Tuning a minibinder against an Aha1-like domain

A tryptophan on one of the target's helices marks this binding site, where aromatic and methionine side chains lie among several acidic ones. The target is an Activator of Hsp90 ATPase homologue 1/2-like C-terminal domain-containing protein from Actinomycetes, possibly just one domain of it, and its partner is a 71-residue minibinder. All structures and binding changes described here are computational predictions, not experimental observations.

Target sequence: MPSTRVRRTLRAPRERVFRALTDPEAIATWRVPSGMAGAVHEYDARVGGRFRVSLTYDSPDRTGKSGAHTDTYHGYFAQIVPNERVVEVLEFETDDPTMRGEMTMSITLRNTDGGTALTAEHSGLPPGVDPVDNELGWNEALDRLALLVENP

Starting binder: MKETLKLIKRTLKKIEGYPEAYDFVYFQSKEFLKKKENGESDTDQDEKNLISLLHFFLAFGPFFSKRRRRQ

The two are predicted to dock like this:
């Protein structure tokens, strides 16, 4: 079963980082690339709570006409330990069989000198997800998280 | 800059079966490259934003709609 691990040291206390992991407005900011719009339909950040998030992107097609498209994922919180750990089980809402299936994202926070050490582990990646590309994409998301929590 | 062009090409190749994602990435890439060619100052943040977008689509490719043949 393929899994990935990404690490980041953040110059912010664990409480601020944890809030960004569990606040739907923060999720719509750091887990969504620039140029796309995030909509958080549900984000009940407690054990067994559910979430559903859509990302919308719109641009002119190659003929200059615009068309919006929305991609959605949903899941639930398998574990929450305040200021320490968030575990999500999630899946893409897709007809593509290579992208189907539940995957697990586990984020652990530890105190360090001057901030927080964050470890993100992803397991159960669908066959259509290349682990190397997954790590690169999460590193980019963690760059946005750093901007959010280090520059309130 | 060479690395960004490689990333654009790789991303477009991966998503070529998903017209909406392809058109979006193509447009975003084209707009950035036009700014760079026109000598517009302060494009470093635009490049970072584009790279982040490209890595998102590489990571999750098509989340996504079913794969389509060209219509």
């Amino acid at each position: 079963m393929p899994s990935t691990r990404v690490r980041r040291t953040l110059r912010a206390p664990r409480e601020r980082v944890f809030r960004a992991l569990t606040d739907p407005e923060a999720i719509a900011t750091w887990r969504v690339p620039s140029g796309m719009a995030g909509a958080v339909h549900e984000y009940d950040a407690r054990v067994g709570g559910r979430f559903r998030v859509s990302l919308t992107y719109d641009s002119p097609d190659r003929t200059g006409k615009s068309g919006a498209h929305t991609d959605t994922y949903h899941g639930y919180f398998a574990q929450i330990v305040p200021n320490e750990r968030v575990v999500e089980v999630l899946e893409f809402e897709t007809d593509d069989p290579t992208m189907r299936g539940e995957m697990t994202m586990s984020i652990t926070l530890r105190n360090t000198d001057g901030g927080t050490a964050l470890t993100a582990e992803h397991s159960g990646l669908p066959p259509g997800v290349d682990p190397v590309d997954n790590e690169l994409g999460w590193n980019e998301a963690l760059d946005r998280l750093a901007l959010l929590v280090e520059n309130p | 800059m060479k690395e960004t062009l490689k990333l654009i090409k790789r991303t477009l190749k991966k998503i070529e079966g998903y017209p909406e994602a392809y058109d979006f990435v193509y447009f975003q890439s084209k707009e950035f490259l036009k700014k760079k060619e026109n000598g517009e100052s302060d494009t470093d943040q635009d490049e970072k934003n584009l790279i982040s977008l490209l890595h998102f689509f590489l990571a999750f490719g098509p989340f996504f709609s079913k794969r389509r043949r060209r219509q």

At the start, the binder's third helix sets Phe60 against that tryptophan, target Trp138, and Phe56 against target Pro33, Met36 and Leu55. Its second helix lies along the target strand bearing Tyr57, while its first offers Arg10 and Lys14 to target Asp133. Each variant is made from the parent sequence, meaning the best design so far.

Problem: Is p.Asn49Asp, in the binder's third helix, a good idea or a bad idea for binding?

Solution: A good idea: predicted affinity rises. Both side chains rest against Ser34 in a target loop. The change adds a negative charge while preserving size, but the unchanged contact does not explain the gain. Asp49 enters the parent sequence.

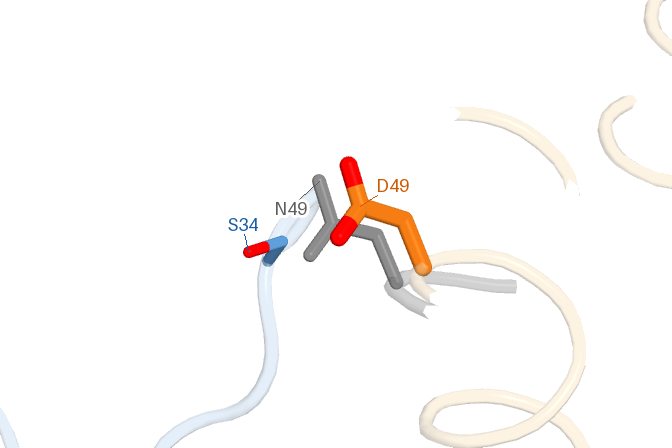
The p.Asn49Asp change beside target Ser34, with the old side chain gray, the new one orange and the target blue. The close-ups each come from a single predicted structure, whose polar contacts are dashed; only those that persist from model to model count as bonds in the text.

Problem: Could you say whether p.Leu58Lys, also in the third helix, improves affinity?

Solution: No, predicted affinity drops. Leucine lies against target Asp133, and lysine adds a salt bridge to it. However, binder Arg10 loses its own bridge to Asp133, and binder Phe63 leaves target Met103. The lysine may simply displace an existing partner. The parent sequence keeps Leu58.

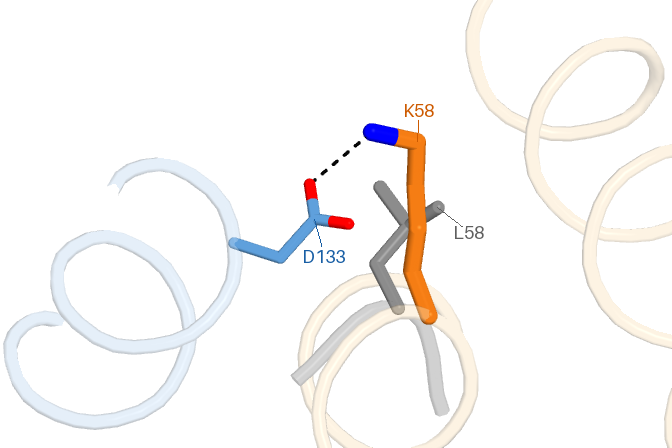
The p.Leu58Lys change beside target Asp133.

Problem: Decide whether the third-helix pair p.Phe56Ile/p.Phe63Tyr affects binding.

Solution: It seems to: modelled binding weakens greatly, and the binder cannot be placed reliably. In the parent sequence, Phe56 covers target Pro33, Met36 and Leu55, while Phe63 nestles among target Phe92, Met99, Met103, Pro126 and Val129. Isoleucine offers less surface, and tyrosine brings a hydroxyl into nonpolar surroundings. Either could be responsible, and neither is kept.

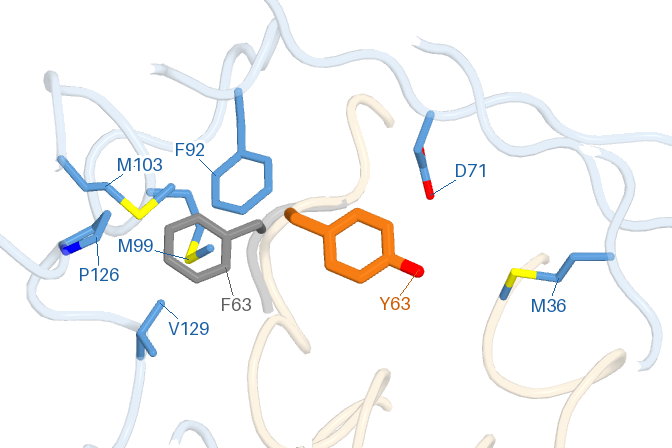
The p.Phe63Tyr change, with target residues including Phe92, Met99, Met103, Pro126 and Val129.

Problem: What does p.Glu20Asp, in the binder's second helix, do to affinity?

Solution: It raises the predicted affinity. Glutamate only leans on target His69, whereas aspartate also hydrogen-bonds to it and touches target Tyr57. In the binder's tail, Ser65 gains a hydrogen bond to target Asp95, and Arg69 gains one to the target's Thr70 backbone, plus a salt bridge with target Asp71. The shorter side chain plausibly lets this region seat more closely. Asp20 is carried forward.

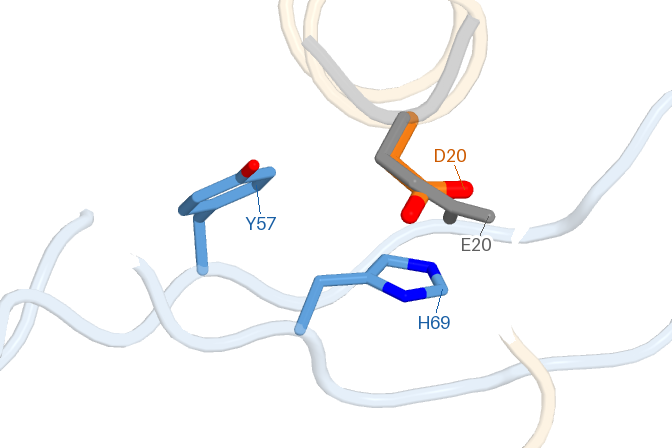
The p.Glu20Asp change with target Tyr57 and His69.

Problem: Would p.Phe27Asn, further along the second helix, count as an affinity-maturing change?

Solution: No, it sharply erodes computed affinity. The ring's packing against target Ser59 and Pro60 gives way to hydrogen bonds with Ser59 and the Pro60 backbone. Meanwhile binder Asp20 leaves target Tyr57, and binder Arg69 trades its bonds to target Thr70 and Asp71 for contact with Gly67 and His69. That rearrangement may cost more than the new bonds return. The parent sequence is unchanged.

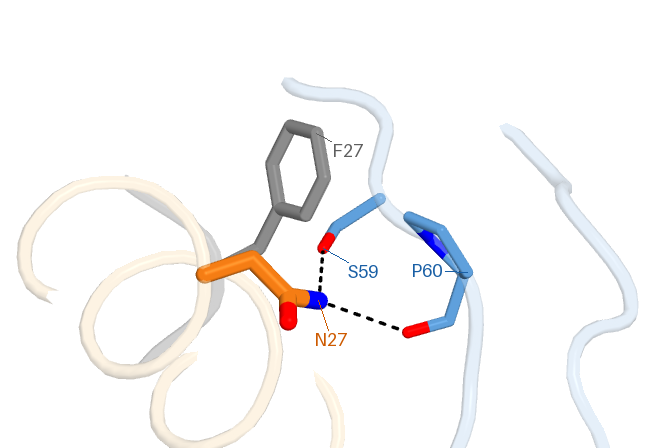
The p.Phe27Asn change with target Ser59 and Pro60.

Problem: Characterise the effect on binding of p.Phe60Tyr, in the binder's third helix.

Solution: Strongly unfavourable: predicted binding suffers. Phenylalanine sits against target Trp138. Tyrosine instead hydrogen-bonds to target Trp138 and Asn134 and presses on Phe92 and Val129. Nearby, binder Ala59 slips from target Asn134 to Asp133, and binder Phe63 loses target Met103. Making room for the hydroxyl probably disturbs a close fit, so extra hydrogen bonds need not mean progress. Phe60 stays.

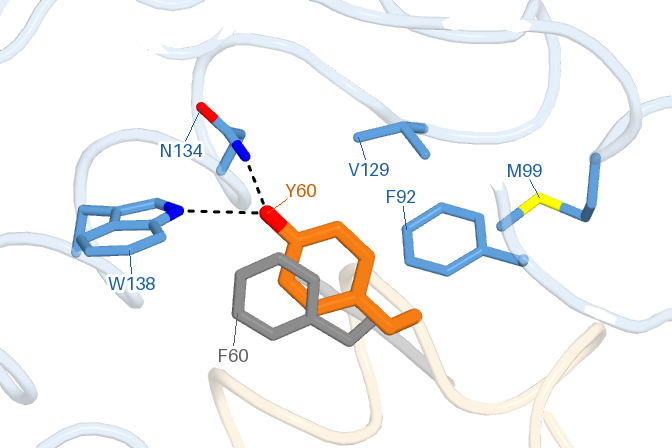
The p.Phe60Tyr change among target Phe92, Met99, Val129, Asn134 and Trp138.

Problem: Consider p.Glu37Lys, a charge reversal in the second helix: good idea or bad?

Solution: Bad; modelled binding drops. Neither side chain holds a lasting contact with the target, yet binder Asp20, Phe24 and Phe27 lose touch with target Tyr57, Asp58 and Ser59, respectively. The effect is presumably indirect, perhaps through the seating of the helix. Glu37 stays.

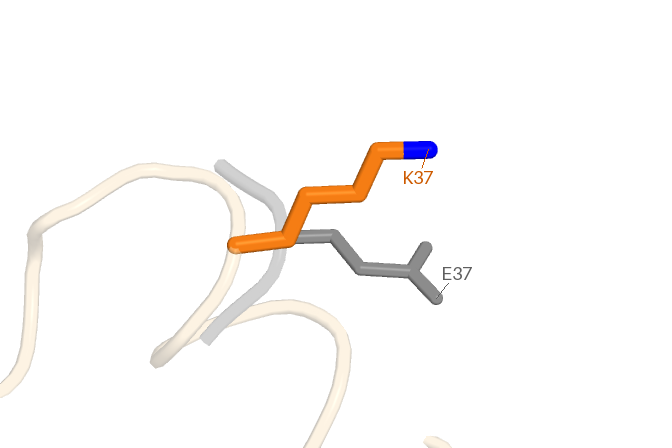
The p.Glu37Lys change, with no target residue near enough to draw.

Problem: Can you tell whether p.Tyr18His, in the loop after the binder's first helix, improves affinity?

Solution: No, predicted affinity falls steeply. Tyrosine only grazes target Asp96, and histidine finds no regular partner. The binder shifts, its Lys14 losing the salt bridge to target Asp133 and its Asp20 the hydrogen bond to target His69. New contacts, such as binder Gln28 with target Tyr57, apparently fail to compensate. The parent sequence stands.

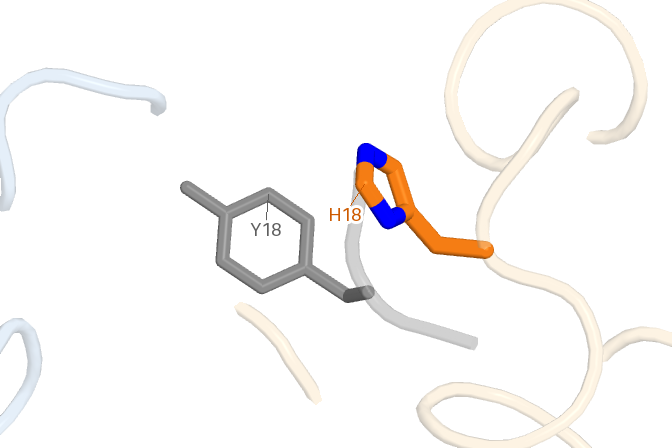
The p.Tyr18His change, with the old binder laid onto the new pose and no target residue close enough to show.

Problem: Judge whether p.Ala59Glu, in the third helix, affects how the binder engages the target.

Solution: It appears to: computed binding is far weaker, and no dependable arrangement of the complex emerges. Alanine fits against target Asn134. Glutamate probably crowds that helix while bringing negative charge close to target Asp133. Ala59 is retained.

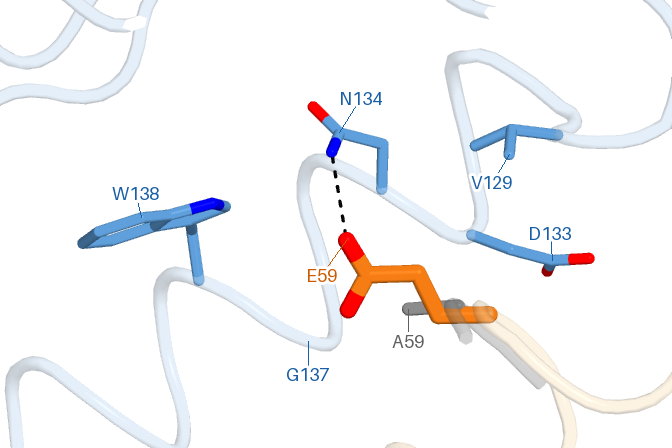
The p.Ala59Glu change with target Val129, Asp133, Asn134, Gly137 and Trp138.

Problem: Work out what p.Phe56Trp/p.Phe63Leu does to the binder's affinity.

Solution: It lowers predicted affinity greatly. Binder Trp56 still reaches target Pro33, Met36 and Leu55. Binder Leu63 keeps most of its neighbours but loses target Met103 and the backbone hydrogen bond to target Thr94, and binder Phe60 parts from target Trp138. A larger ring at one position and a smaller side chain at the other may unsettle the third helix, though their effects cannot be separated. Both are discarded.

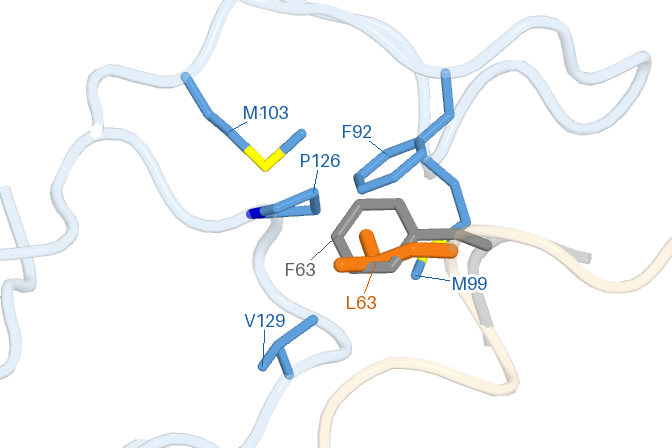
The p.Phe63Leu change among target Phe92, Met99, Met103, Pro126 and Val129.

Problem: Would p.Ala59Phe/p.Phe63Leu, in the same helix, be considered affinity-maturing?

Solution: No, modelled affinity erodes severely, and the binder's position becomes uncertain. A bulky ring may not fit where alanine meets target Asn134, and leucine may underfill the pocket around target Met103. Neither change is tested alone, and neither is adopted.

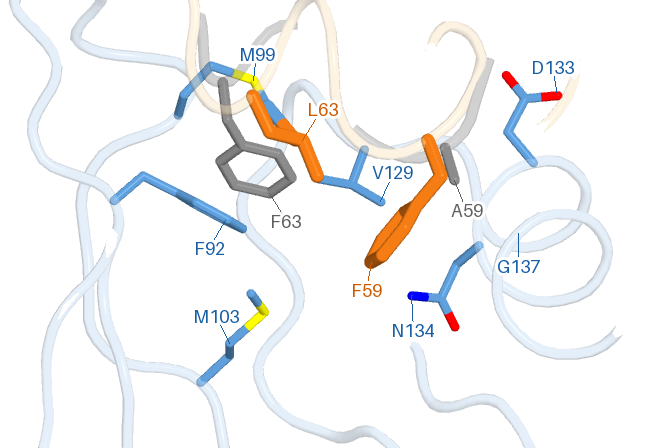
The p.Ala59Phe/p.Phe63Leu changes, with target residues including Phe92, Met103, Asp133 and Asn134.

Problem: Describe the effect on binding of p.Phe56Asn/p.Arg67Ser, in the binder's third helix and tail.

Solution: Very unfavourable in the prediction, which yields no trustworthy placement. Asparagine is a small, polar substitute for a ring lying on target Pro33, Met36 and Leu55, while serine removes a positive side chain that touches target Asp95. Both losses could contribute. The parent sequence keeps Phe56 and Arg67.

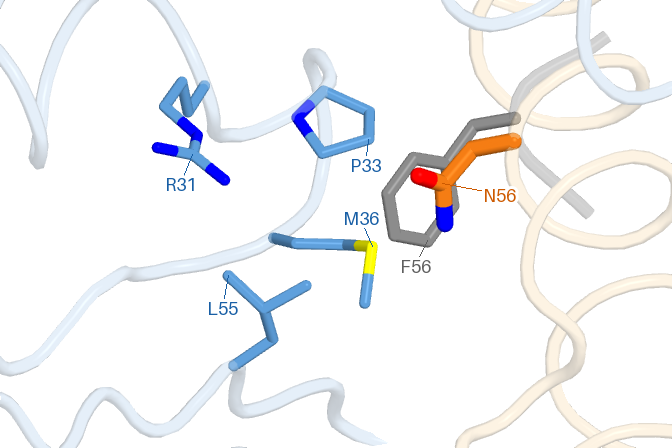
The p.Phe56Asn change with target Arg31, Pro33, Met36 and Leu55.

Problem: How about p.Leu58Pro/p.Arg69Ala, again in the third helix and tail: good or bad for binding?

Solution: Bad; predicted binding drops a long way, leaving no credible docked structure. Proline replaces the leucine beside target Asp133 and is liable to distort the helix. Alanine cannot reproduce arginine's hydrogen bonds to target Tyr57 and the Thr70 backbone, or its salt bridge with target Asp71. The blame cannot be divided, and both changes are dropped.

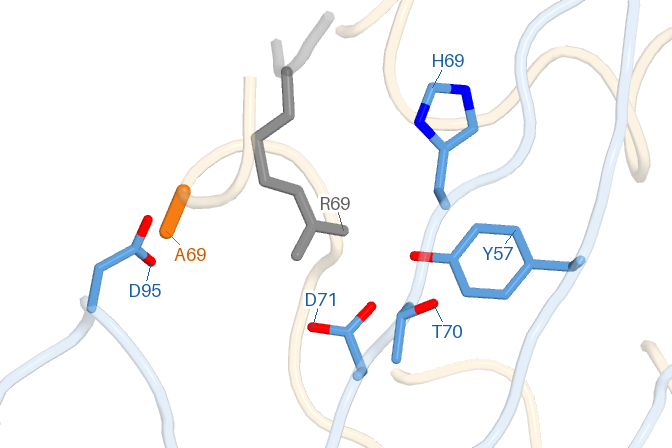
The p.Arg69Ala change, with the variant laid onto the earlier pose, near target Tyr57, His69, Thr70, Asp71 and Asp95.

Problem: Could you say whether p.Tyr18His/p.Phe27Asn improves the binder's affinity?

Solution: Yes, predicted affinity improves, although each change alone is strongly harmful in the model. Binder His18 again has no steady partner. Binder Asn27 now rests on target Pro60 without the hydrogen bonds it forms as a single change, and binder Arg70 gains a salt bridge with target Asp61. That bridge may help, but the contacts do not fully explain the reversal. Both changes join the parent sequence.

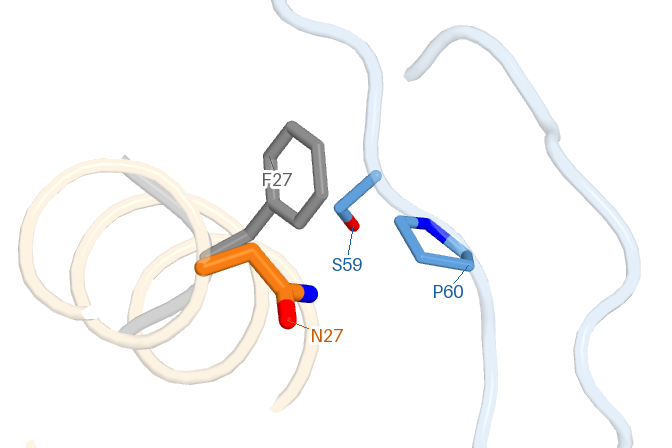
The p.Phe27Asn change beside target Ser59 and Pro60.

Problem: Determine whether p.Leu58Arg, in the binder's third helix, affects binding.

Solution: It seems to: computed binding weakens greatly. Arginine keeps leucine's contact with target Asp133 and adds a salt bridge, while binder Arg10 loses its own, just as with lysine. Binder Asp20 and Phe24 also leave target Tyr57 and Asp58. The repetition suggests competition for one carboxylate. Leu58 remains.

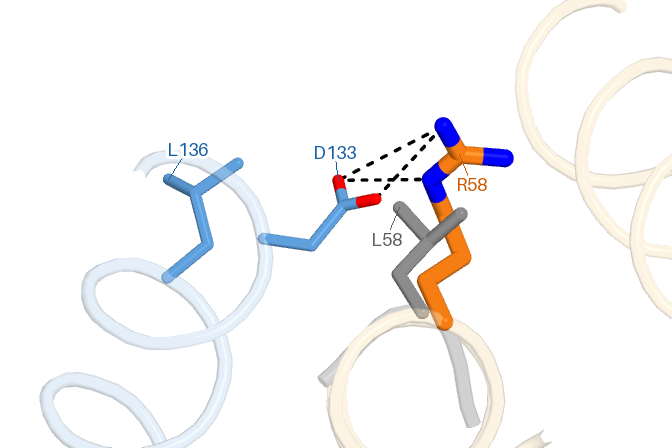
The p.Leu58Arg change with target Asp133 and Leu136.

Problem: What does p.Arg67Asn, in the binder's tail, do to affinity?

Solution: It lowers predicted affinity sharply. In the current parent sequence Arg67 forms a salt bridge with target Asp95, whereas asparagine holds on to nothing. Binder Asp20, Phe24 and Asn27 also lose contacts along the target strand. The long, positive side chain probably helps tether the tail to this acidic loop, and it is retained.

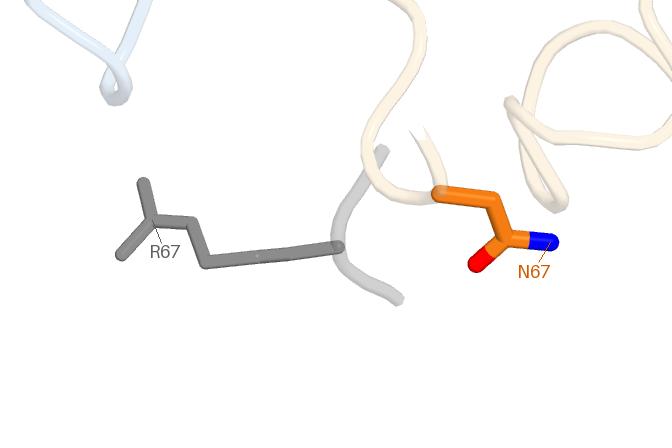
The p.Arg67Asn change, with the old binder laid onto the new pose and no target residue near enough to draw.

The best design overall carries p.Tyr18His/p.Glu20Asp/p.Phe27Asn/p.Asn49Asp. It is predicted to bind far better than the start, with a confidently modelled interface.

Final binder: MKETLKLIKRTLKKIEGHPDAYDFVYNQSKEFLKKKENGESDTDQDEKDLISLLHFFLAFGPFFSKRRRRQ

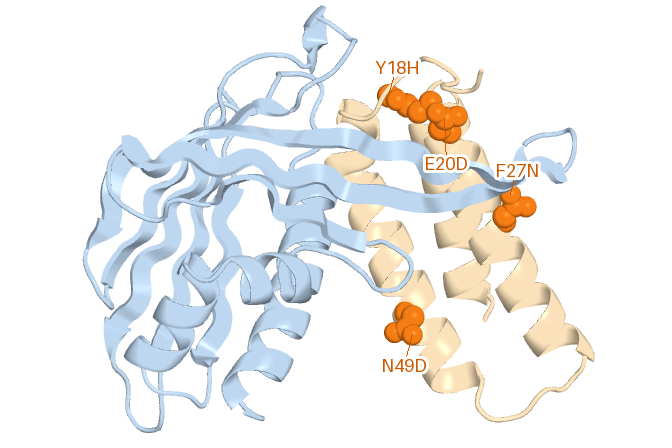
The whole final complex, with the target pale blue, the binder pale orange and side chains that differ from the start as orange spheres.

For this target, the predictions favor a nonpolar core on the binder's third helix: Phe56 on target Pro33, Met36 and Leu55, Phe60 against target Phe92 and Trp138, and Phe63 in the pocket lined by target Met99 and Met103. Binder Phe24 and Phe64 extend this packing over target Met36 and Tyr57. Binder position 59 does best small, and position 58 as leucine.

Around that core, they favor positive binder side chains paired with target acids: Arg10 and Lys14 with Asp133, Lys66 with Asp96, Arg67 with Asp95, Arg69 with Asp71, and Arg70 with Asp61. Aspartate is preferred at binder positions 20 and 49, while His18 and Asn27 help only together. The predictions argue against a hydroxyl on the ring at binder position 60, bulk or negative charge at 59, a competing positive charge at 58, lysine at 37 and loss of Arg67. They also discourage replacing binder Phe56 or Phe63, though that evidence comes only from paired changes.